# Shaping a nanobody against a Neisseria phage associated protein

The target is a phage associated protein from Neisseria, or possibly one domain of it.

Target sequence: MNTYQEGLNFDKTVDFFISFDEETEEYIVDIFNAQIADKDQAYIETFECENFEEALEAAQNYKLLIAA

The site lies largely on strands, which carry the acidic D21, E26, D30 and E48, the hydrophobic F17, I28 and F32, and the polar S19 and T46. A helix supplies K39, D40 and Q41, and loops add Y4, E23 and Y43.

The binder is a 125-residue nanobody, numbered sequentially rather than by an antibody scheme.

Starting sequence: EVQLVESGGGLVQPGGSLRLSCAASGFTFSAYVIAWFRQAPGKEREGVSGIRLNIGITYYADSVKGRFTISSDNAKNTVYLQMNSLRPEDTAVYYCARETSRRGRVLPPENYAYWGKGTLVTVSS

Folding the sequences together gives this model.
Amino acid sequence: MNTYQEGLNFDKTVDFFISFDEETEEYIVDIFNAQIADKDQAYIETFECENFEEALEAAQNYKLLIAA
Amino acid sequence: EVQLVESGGGLVQPGGSLRLSCAASGFTFSAYVIAWFRQAPGKEREGVSGIRLNIGITYYADSVKGRFTISSDNAKNTVYLQMNSLRPEDTAVYYCARETSRRGRVLPPENYAYWGKGTLVTVSS
Repeated sequence: MNTYQEGLNFDKTVDFFISFDEETEEYIVDIFNAQIADKDQAYIETFECENFEEALEAAQNYKLLIAA
Repeated sequence: EVQLVESGGGLVQPGGSLRLSCAASGFTFSAYVIAWFRQAPGKEREGVSGIRLNIGITYYADSVKGRFTISSDNAKNTVYLQMNSLRPEDTAVYYCARETSRRGRVLPPENYAYWGKGTLVTVSS
């Protein structure tokens, strides 16, 4: 239903946020560079997953490929 | 149909305060990014403040940090911009906008496809 979670990925390079979109019935994962304080500059990407476990796994294992 | 209606603009003296409201309809309010933009005569439209409603993160242009506060009342499908310590350079038409895809940076205006008609704020003695 309504599942909200935030945290750091395993290597602590990004902050992630998981929320649920009731309109599309998908979990939304928002990814930010954990080392940049300005949240607009820190924004990396948003993606969707069909279930919470998939979203959490993707967020926790996220690999930051390019330093901004 | 997506609709955004601004209100609360007016004439105020320097140092004064105004609160703008953006009433939204036609979409799932909490799933999107809503932001305030402003455009002064002869200038480009610029991002002022925004809120990523699904996660509650707020954004501010450097020129307004510490003076403006964005907030929302999700039960009323309304976003507010509290503007304090107003300066003559804050004079502009203020627009409420919704980001097309809820993805991307919040302050760049090119990420927005749905716009209100605007509300005029004049800061003058």

All structures and outcomes here are computed predictions, untested by experiment. Each variant is made from the best design so far and compared with it.

## Y59W and L107K

The binder's Y59, in CDR2, rests against target K39 and D40. Its L107, in CDR3, touches D40 and hydrogen-bonds to it through the backbone. What do a larger ring and a positive charge bring?

Predicted affinity falls. The model cannot place the variant reliably, so we cannot tell which mutation is responsible.

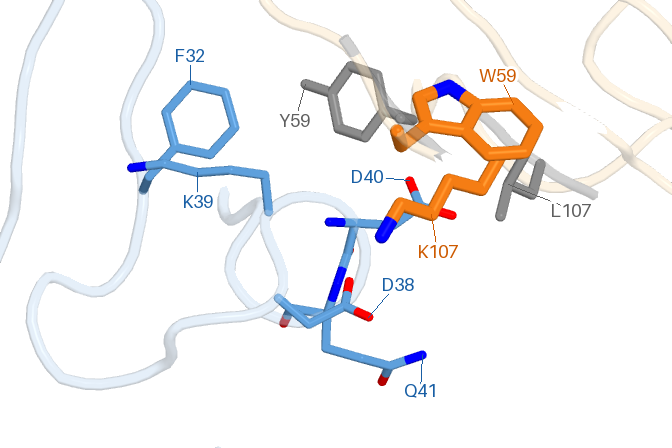
Y59W and L107K overlaid on the earlier pose near target K39 and D40, with old side chains gray, new ones orange and target residues blue. Throughout, dashed lines are the polar contacts of just the one model drawn; the discussion ignores those that don't recur across predictions.

## T28E and L107A

T28, in CDR1, lies against target E23, and L107 against D40. What if the first becomes acidic and the second shrinks?

This is a poorer predicted binder, with no dependable pose. Repulsion from E23 and lost packing against D40 are both plausible causes.

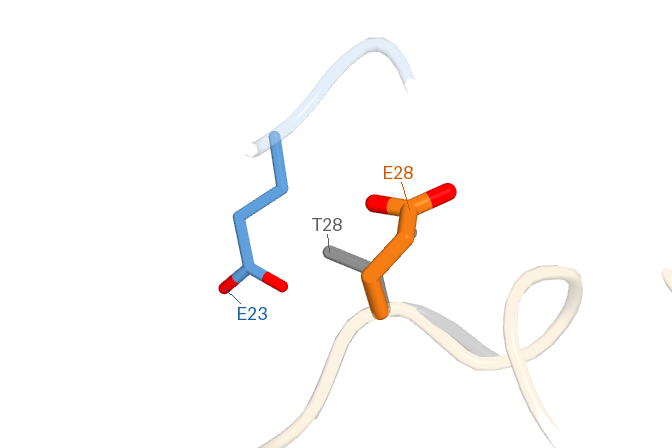
T28E overlaid on the earlier pose beside target E23.

## I55N and V106H

I55, in CDR2, nestles among target Y4, F17, D30 and F32, while the backbone of V106 bonds to D40. Do more polar residues suit these places?

The variant underperforms in silico, and its placement is uncertain. An amide may be a poor match for the aromatic patch, though histidine could also contribute.

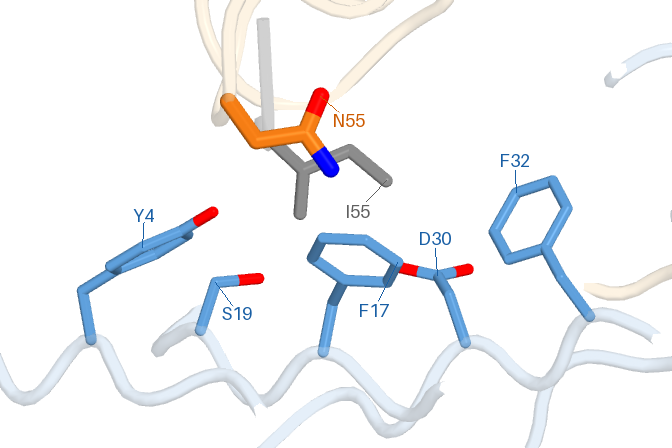
I55N overlaid on the earlier pose among target Y4, F17, D30 and F32.

## R52F and I57V

In CDR2, R52 leans on target Y43, and I57 touches F17, F32 and K39. How do an aromatic ring and a shorter side chain fare?

The result is expected to be a weaker binder, and no clear pose emerges. Losing a positive charge near an acidic surface could matter, as could valine's shorter reach.

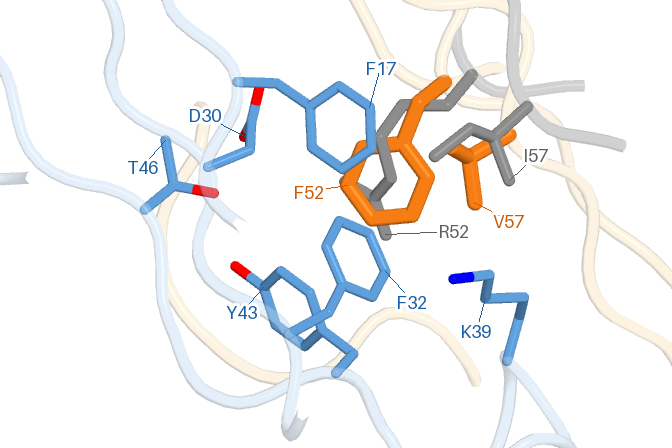
R52F and I57V with target F17, F32, K39 and Y43.

## R103Y and R105Q

In CDR3, R103 touches target T46 and forms a salt bridge with E48. R105 lies against D40 and Y43 and bonds to the D40 backbone. Can neutral hydrogen-bonding residues stand in?

Predicted affinity drops, and the model settles on no reliable arrangement. The loop probably misses its attraction to the target's acids.

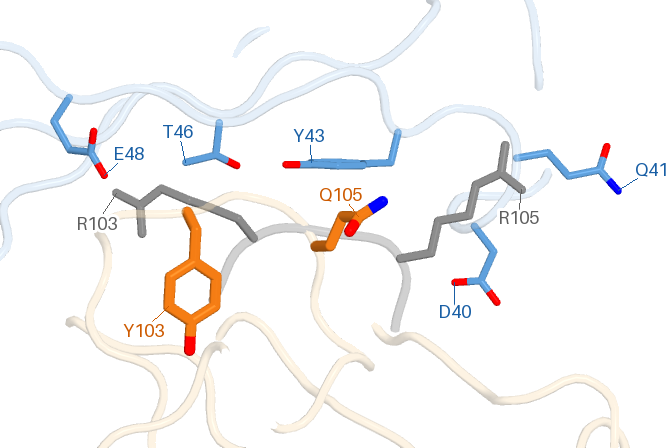
R103Y and R105Q near target D40, Y43, T46 and E48.

## R52Y and I55V

R52 contacts target Y43, and I55 sits against the Y4, F17 and F32 patch. What happens with tyrosine at one and the smaller valine at the other?

The pair gives a poorer predicted binder that cannot be docked with confidence. Lost charge or reduced hydrophobic contact might explain it.

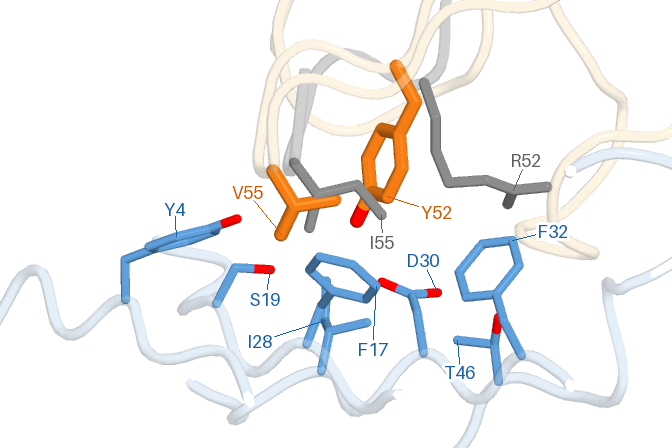
R52Y and I55V overlaid on the earlier pose near target Y4, F17, D30 and F32.

## Y32E and G104R

The binder's Y32, in CDR1, only grazes target E23. The backbone of G104 hydrogen-bonds to target Y43. How does a charge at each position play out?

This variant underperforms in silico and lacks a trustworthy pose. Glutamate may repel E23, or CDR3 may need glycine's small size and flexibility.

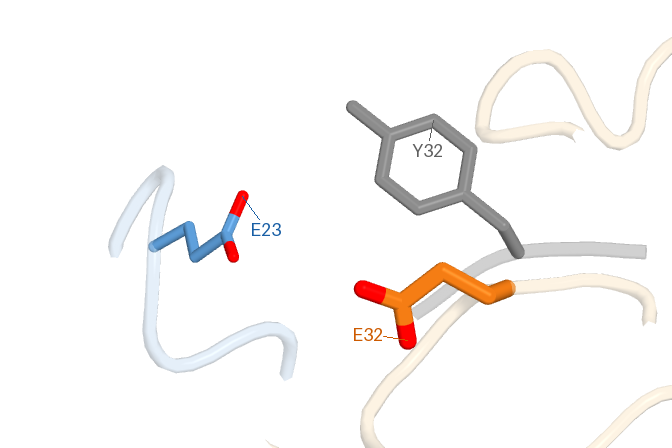
Y32E beside target E23.

## E99Q

E99, in CDR3, makes no lasting contact with the target. Does swapping its acid for an amide matter?

Predicted affinity rises, and E99Q is carried forward. Q99 also stays clear of the target, but binder R103 gains a hydrogen bond to the backbone of target T46. Removing a negative charge may ease the approach to an acidic surface or subtly reshape the loop.

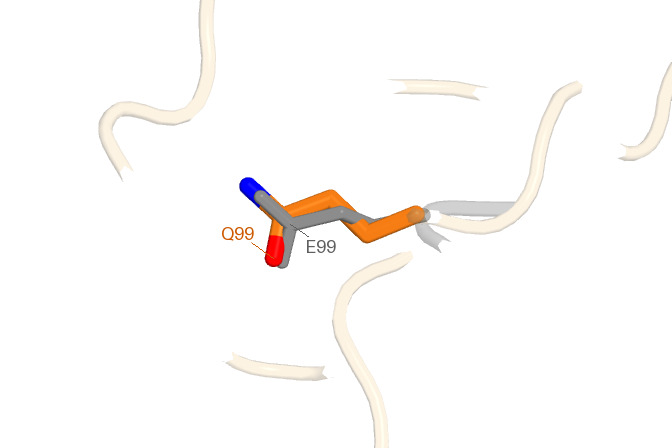
E99Q, with no target residue close enough to be drawn.

## S30N and L107F

The binder's S30, in CDR1, has no steady partner on the target, and L107 now holds D40 only through its backbone. What do asparagine and phenylalanine offer?

The variant is expected to be a stronger binder, and both mutations are kept. N30 remains out of contact, while F107 retains the backbone bond and also lies against D40. The ring's broad surface may help, but its effect is not separated from that of S30N.

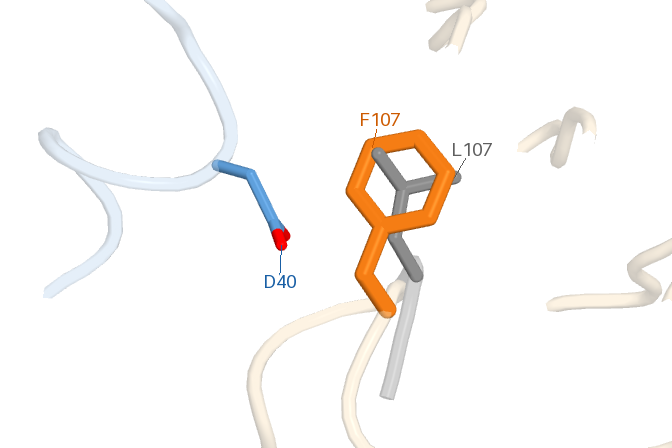
L107F beside target D40.

## R102Y and V106A

R102, in CDR3, now forms salt bridges with target D21, E26 and E48, touches I28 and bonds to T46 through a backbone group. V106 has its backbone bond to D40. What follows from tyrosine and alanine here?

Predicted affinity falls sharply. Y102 keeps only the I28 contact, whereas A106 preserves its bond. Elsewhere, binder N54 loses its hydrogen bond to target D30, which pairs with binder R52 instead. The lost salt bridges are the likeliest cause, although R102Y is not tested alone.

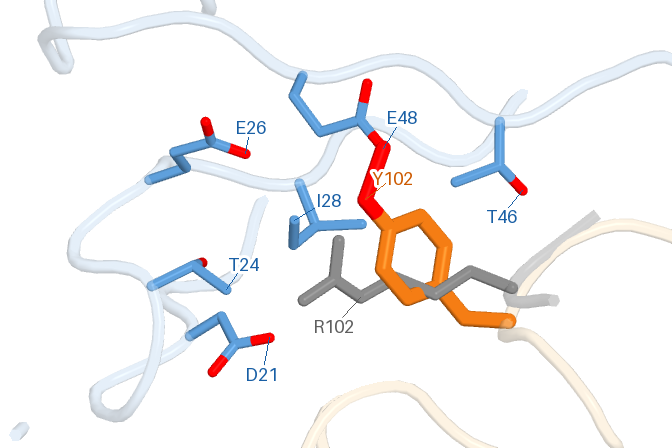
R102Y among target D21, E26, I28 and E48.

## I57T and R102M

I57 touches target F17, F32 and K39, and R102 engages the acidic cluster. Can a small polar residue and a long neutral one take over?

This is a far poorer predicted binder, with no credible pose. Methionine cannot form salt bridges, and threonine offers the phenylalanines less hydrophobic surface, so either could contribute.

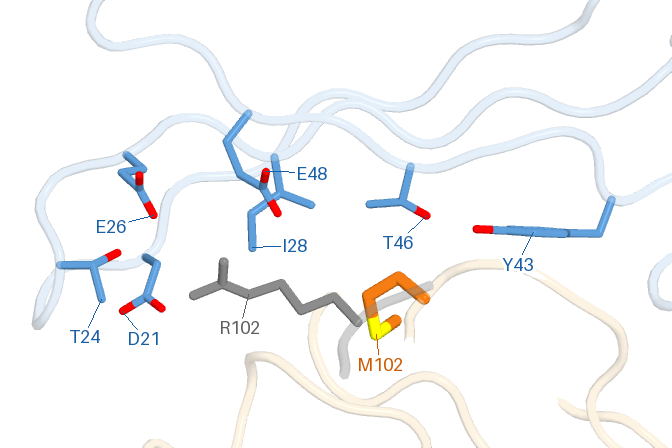
R102M overlaid on the earlier pose near target D21, E26, I28 and E48.

## V33P and I57M

V33, in CDR1, has no persistent target contact, while I57 meets target F17, F32 and K39. What comes of a rigid proline and a flexible methionine?

The variant outperforms in silico and becomes the best design so far, with both mutations retained. M57 has the same partners, P33 has none, and binder I55 loses its contact with target D30. These contacts do not explain the gain. Methionine may fit the rings more closely, or proline may steady CDR1.

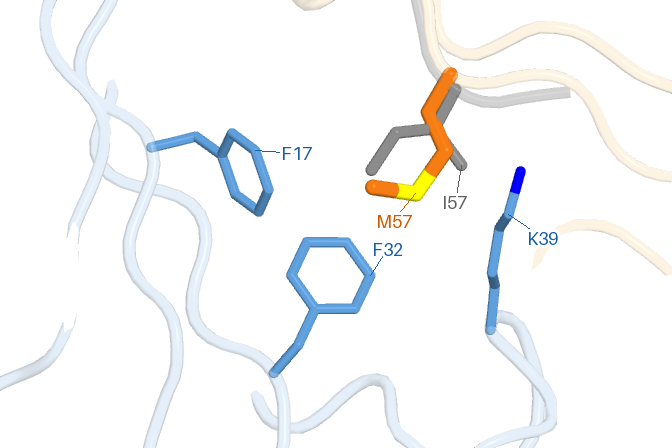
I57M against target F17, F32 and K39.

## Y59Q and R105K

Y59 rests on target K39 and D40. R105 now touches D40, Q41 and Y43 and bonds to the backbones of D40 and Q41. How do glutamine and lysine compare?

We get a poorer predicted binder. Q59 keeps the same neighbors, and K105 keeps the hydrogen bonds but no longer packs against Q41. The flat tyrosine ring and arginine's guanidinium group may cover this helix better than their slimmer replacements.

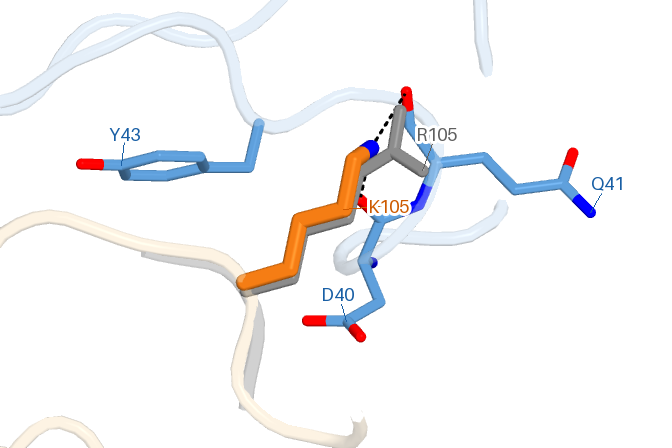
R105K with target D40, Q41 and Y43.

## R52F

R52 still leans on target Y43. What does phenylalanine do there on its own?

Predicted affinity falls steeply. F52 touches target D30 instead of Y43, binder G104 loses its bond to Y43, and binder R103 loses its salt bridge with E48. The arginine seems to help seat CDR3 as well as making its own contact, which fits both earlier aromatic variants at this position.

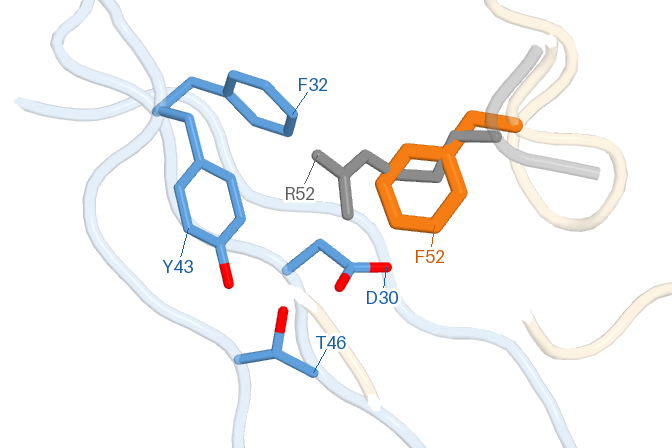
R52F near target D30, F32 and Y43.

## N54Q and R103Y

N54, in CDR2, hydrogen-bonds to target S19 and D30. R103 touches T46 and pairs with E48. What do a longer amide and a tyrosine make of these partners?

The variant is expected to be a weaker binder. Q54 keeps S19 and reaches the F20 backbone but lets go of D30. Y103 touches T46 and hydrogen-bonds to E48, yet its salt bridge is gone, and so is the one from binder R102 to E48. The new bonds apparently do not make up for those lost.

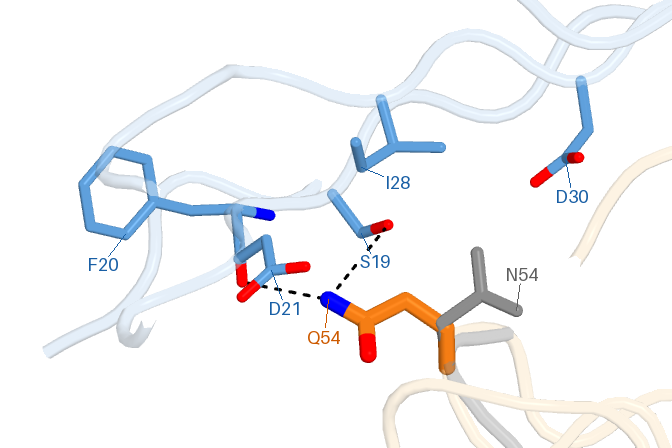
N54Q with target S19, F20 and D30.

## V106I

V106 binds target D40 through its backbone. Does a slightly larger side chain make a difference?

Predicted affinity is essentially unchanged, and valine stays. I106 makes the same backbone bond, so the extra carbon probably adds nothing useful.

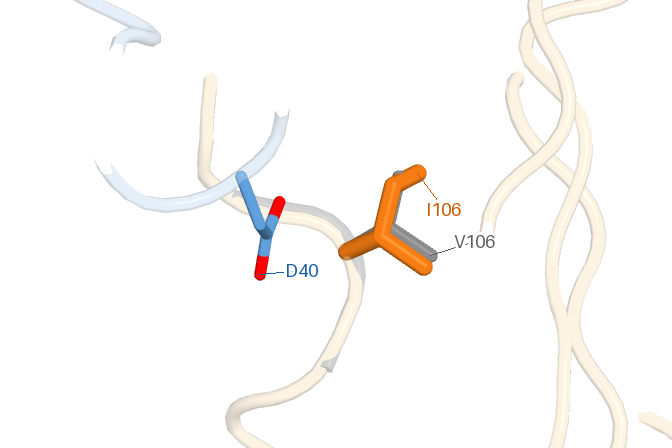
V106I beside target D40.

## N54D

N54 hydrogen-bonds to target S19 and D30. How does an acid of nearly the same shape behave?

It is expected to be a much weaker binder. D54 loses both bonds and sits close to the like charge of D30. Binder R52 leaves Y43 to pair with D30, and binder R102 loses E48, while I55 gains a backbone bond to target Y4. Replacing a hydrogen-bond donor with a repelling charge likely unsettles the wider interface.

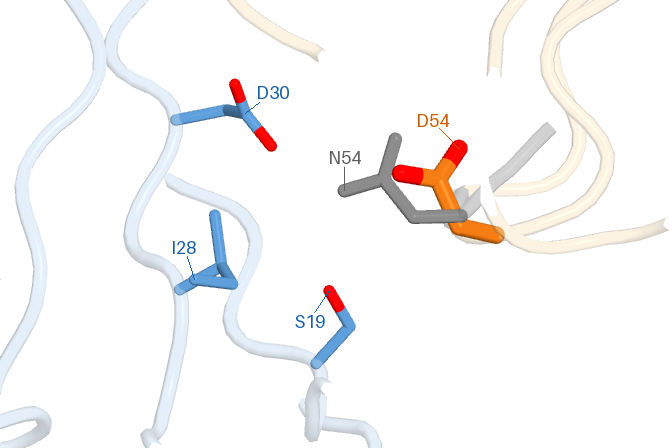
N54D near target S19 and D30.

## The resulting design

The best design overall carries S30N, V33P, I57M, E99Q and L107F. It is a far better predicted binder than the start, though its modelled interface is only moderately confident.

Final sequence: EVQLVESGGGLVQPGGSLRLSCAASGFTFNAYPIAWFRQAPGKEREGVSGIRLNIGMTYYADSVKGRFTISSDNAKNTVYLQMNSLRPEDTAVYYCARQTSRRGRVFPPENYAYWGKGTLVTVSS

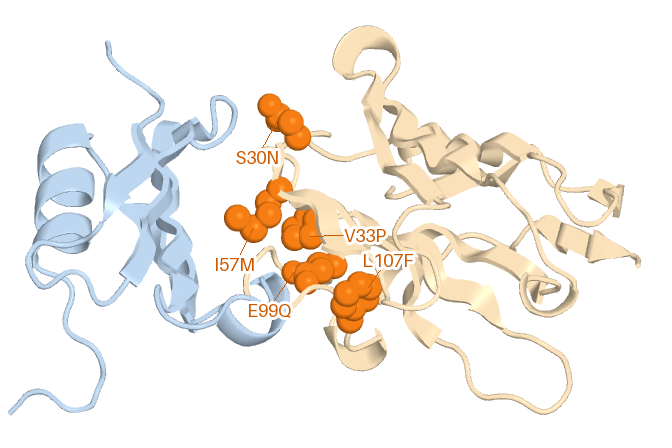
The final complex, with the target pale blue, the binder pale orange and side chains that differ from the start as orange spheres.

## What this target wants

The predictions favor positive charge facing the target's acids. Binder R102 reaches D21, E26 and E48, with R103 also pairing with E48. R52 suits the spot beside target Y43, and a short neutral amide at binder position 54 links target S19 and D30.

They also favor substantial hydrophobic side chains, here I55 and M57, against target F17 and F32. Around target D40 and Y43, they favor the backbone bonds of binder residues 104, 106 and 107, together with the broad side chains of Y59, R105 and F107. Most of these preferences come from paired mutations and remain tentative.

The clearest things to avoid are phenylalanine at binder position 52 and aspartate at 54, followed by loss of the arginine at 102. Added acids near target E23 also look unfavorable, while removing the binder's acid at 99 is predicted to help even without direct contact.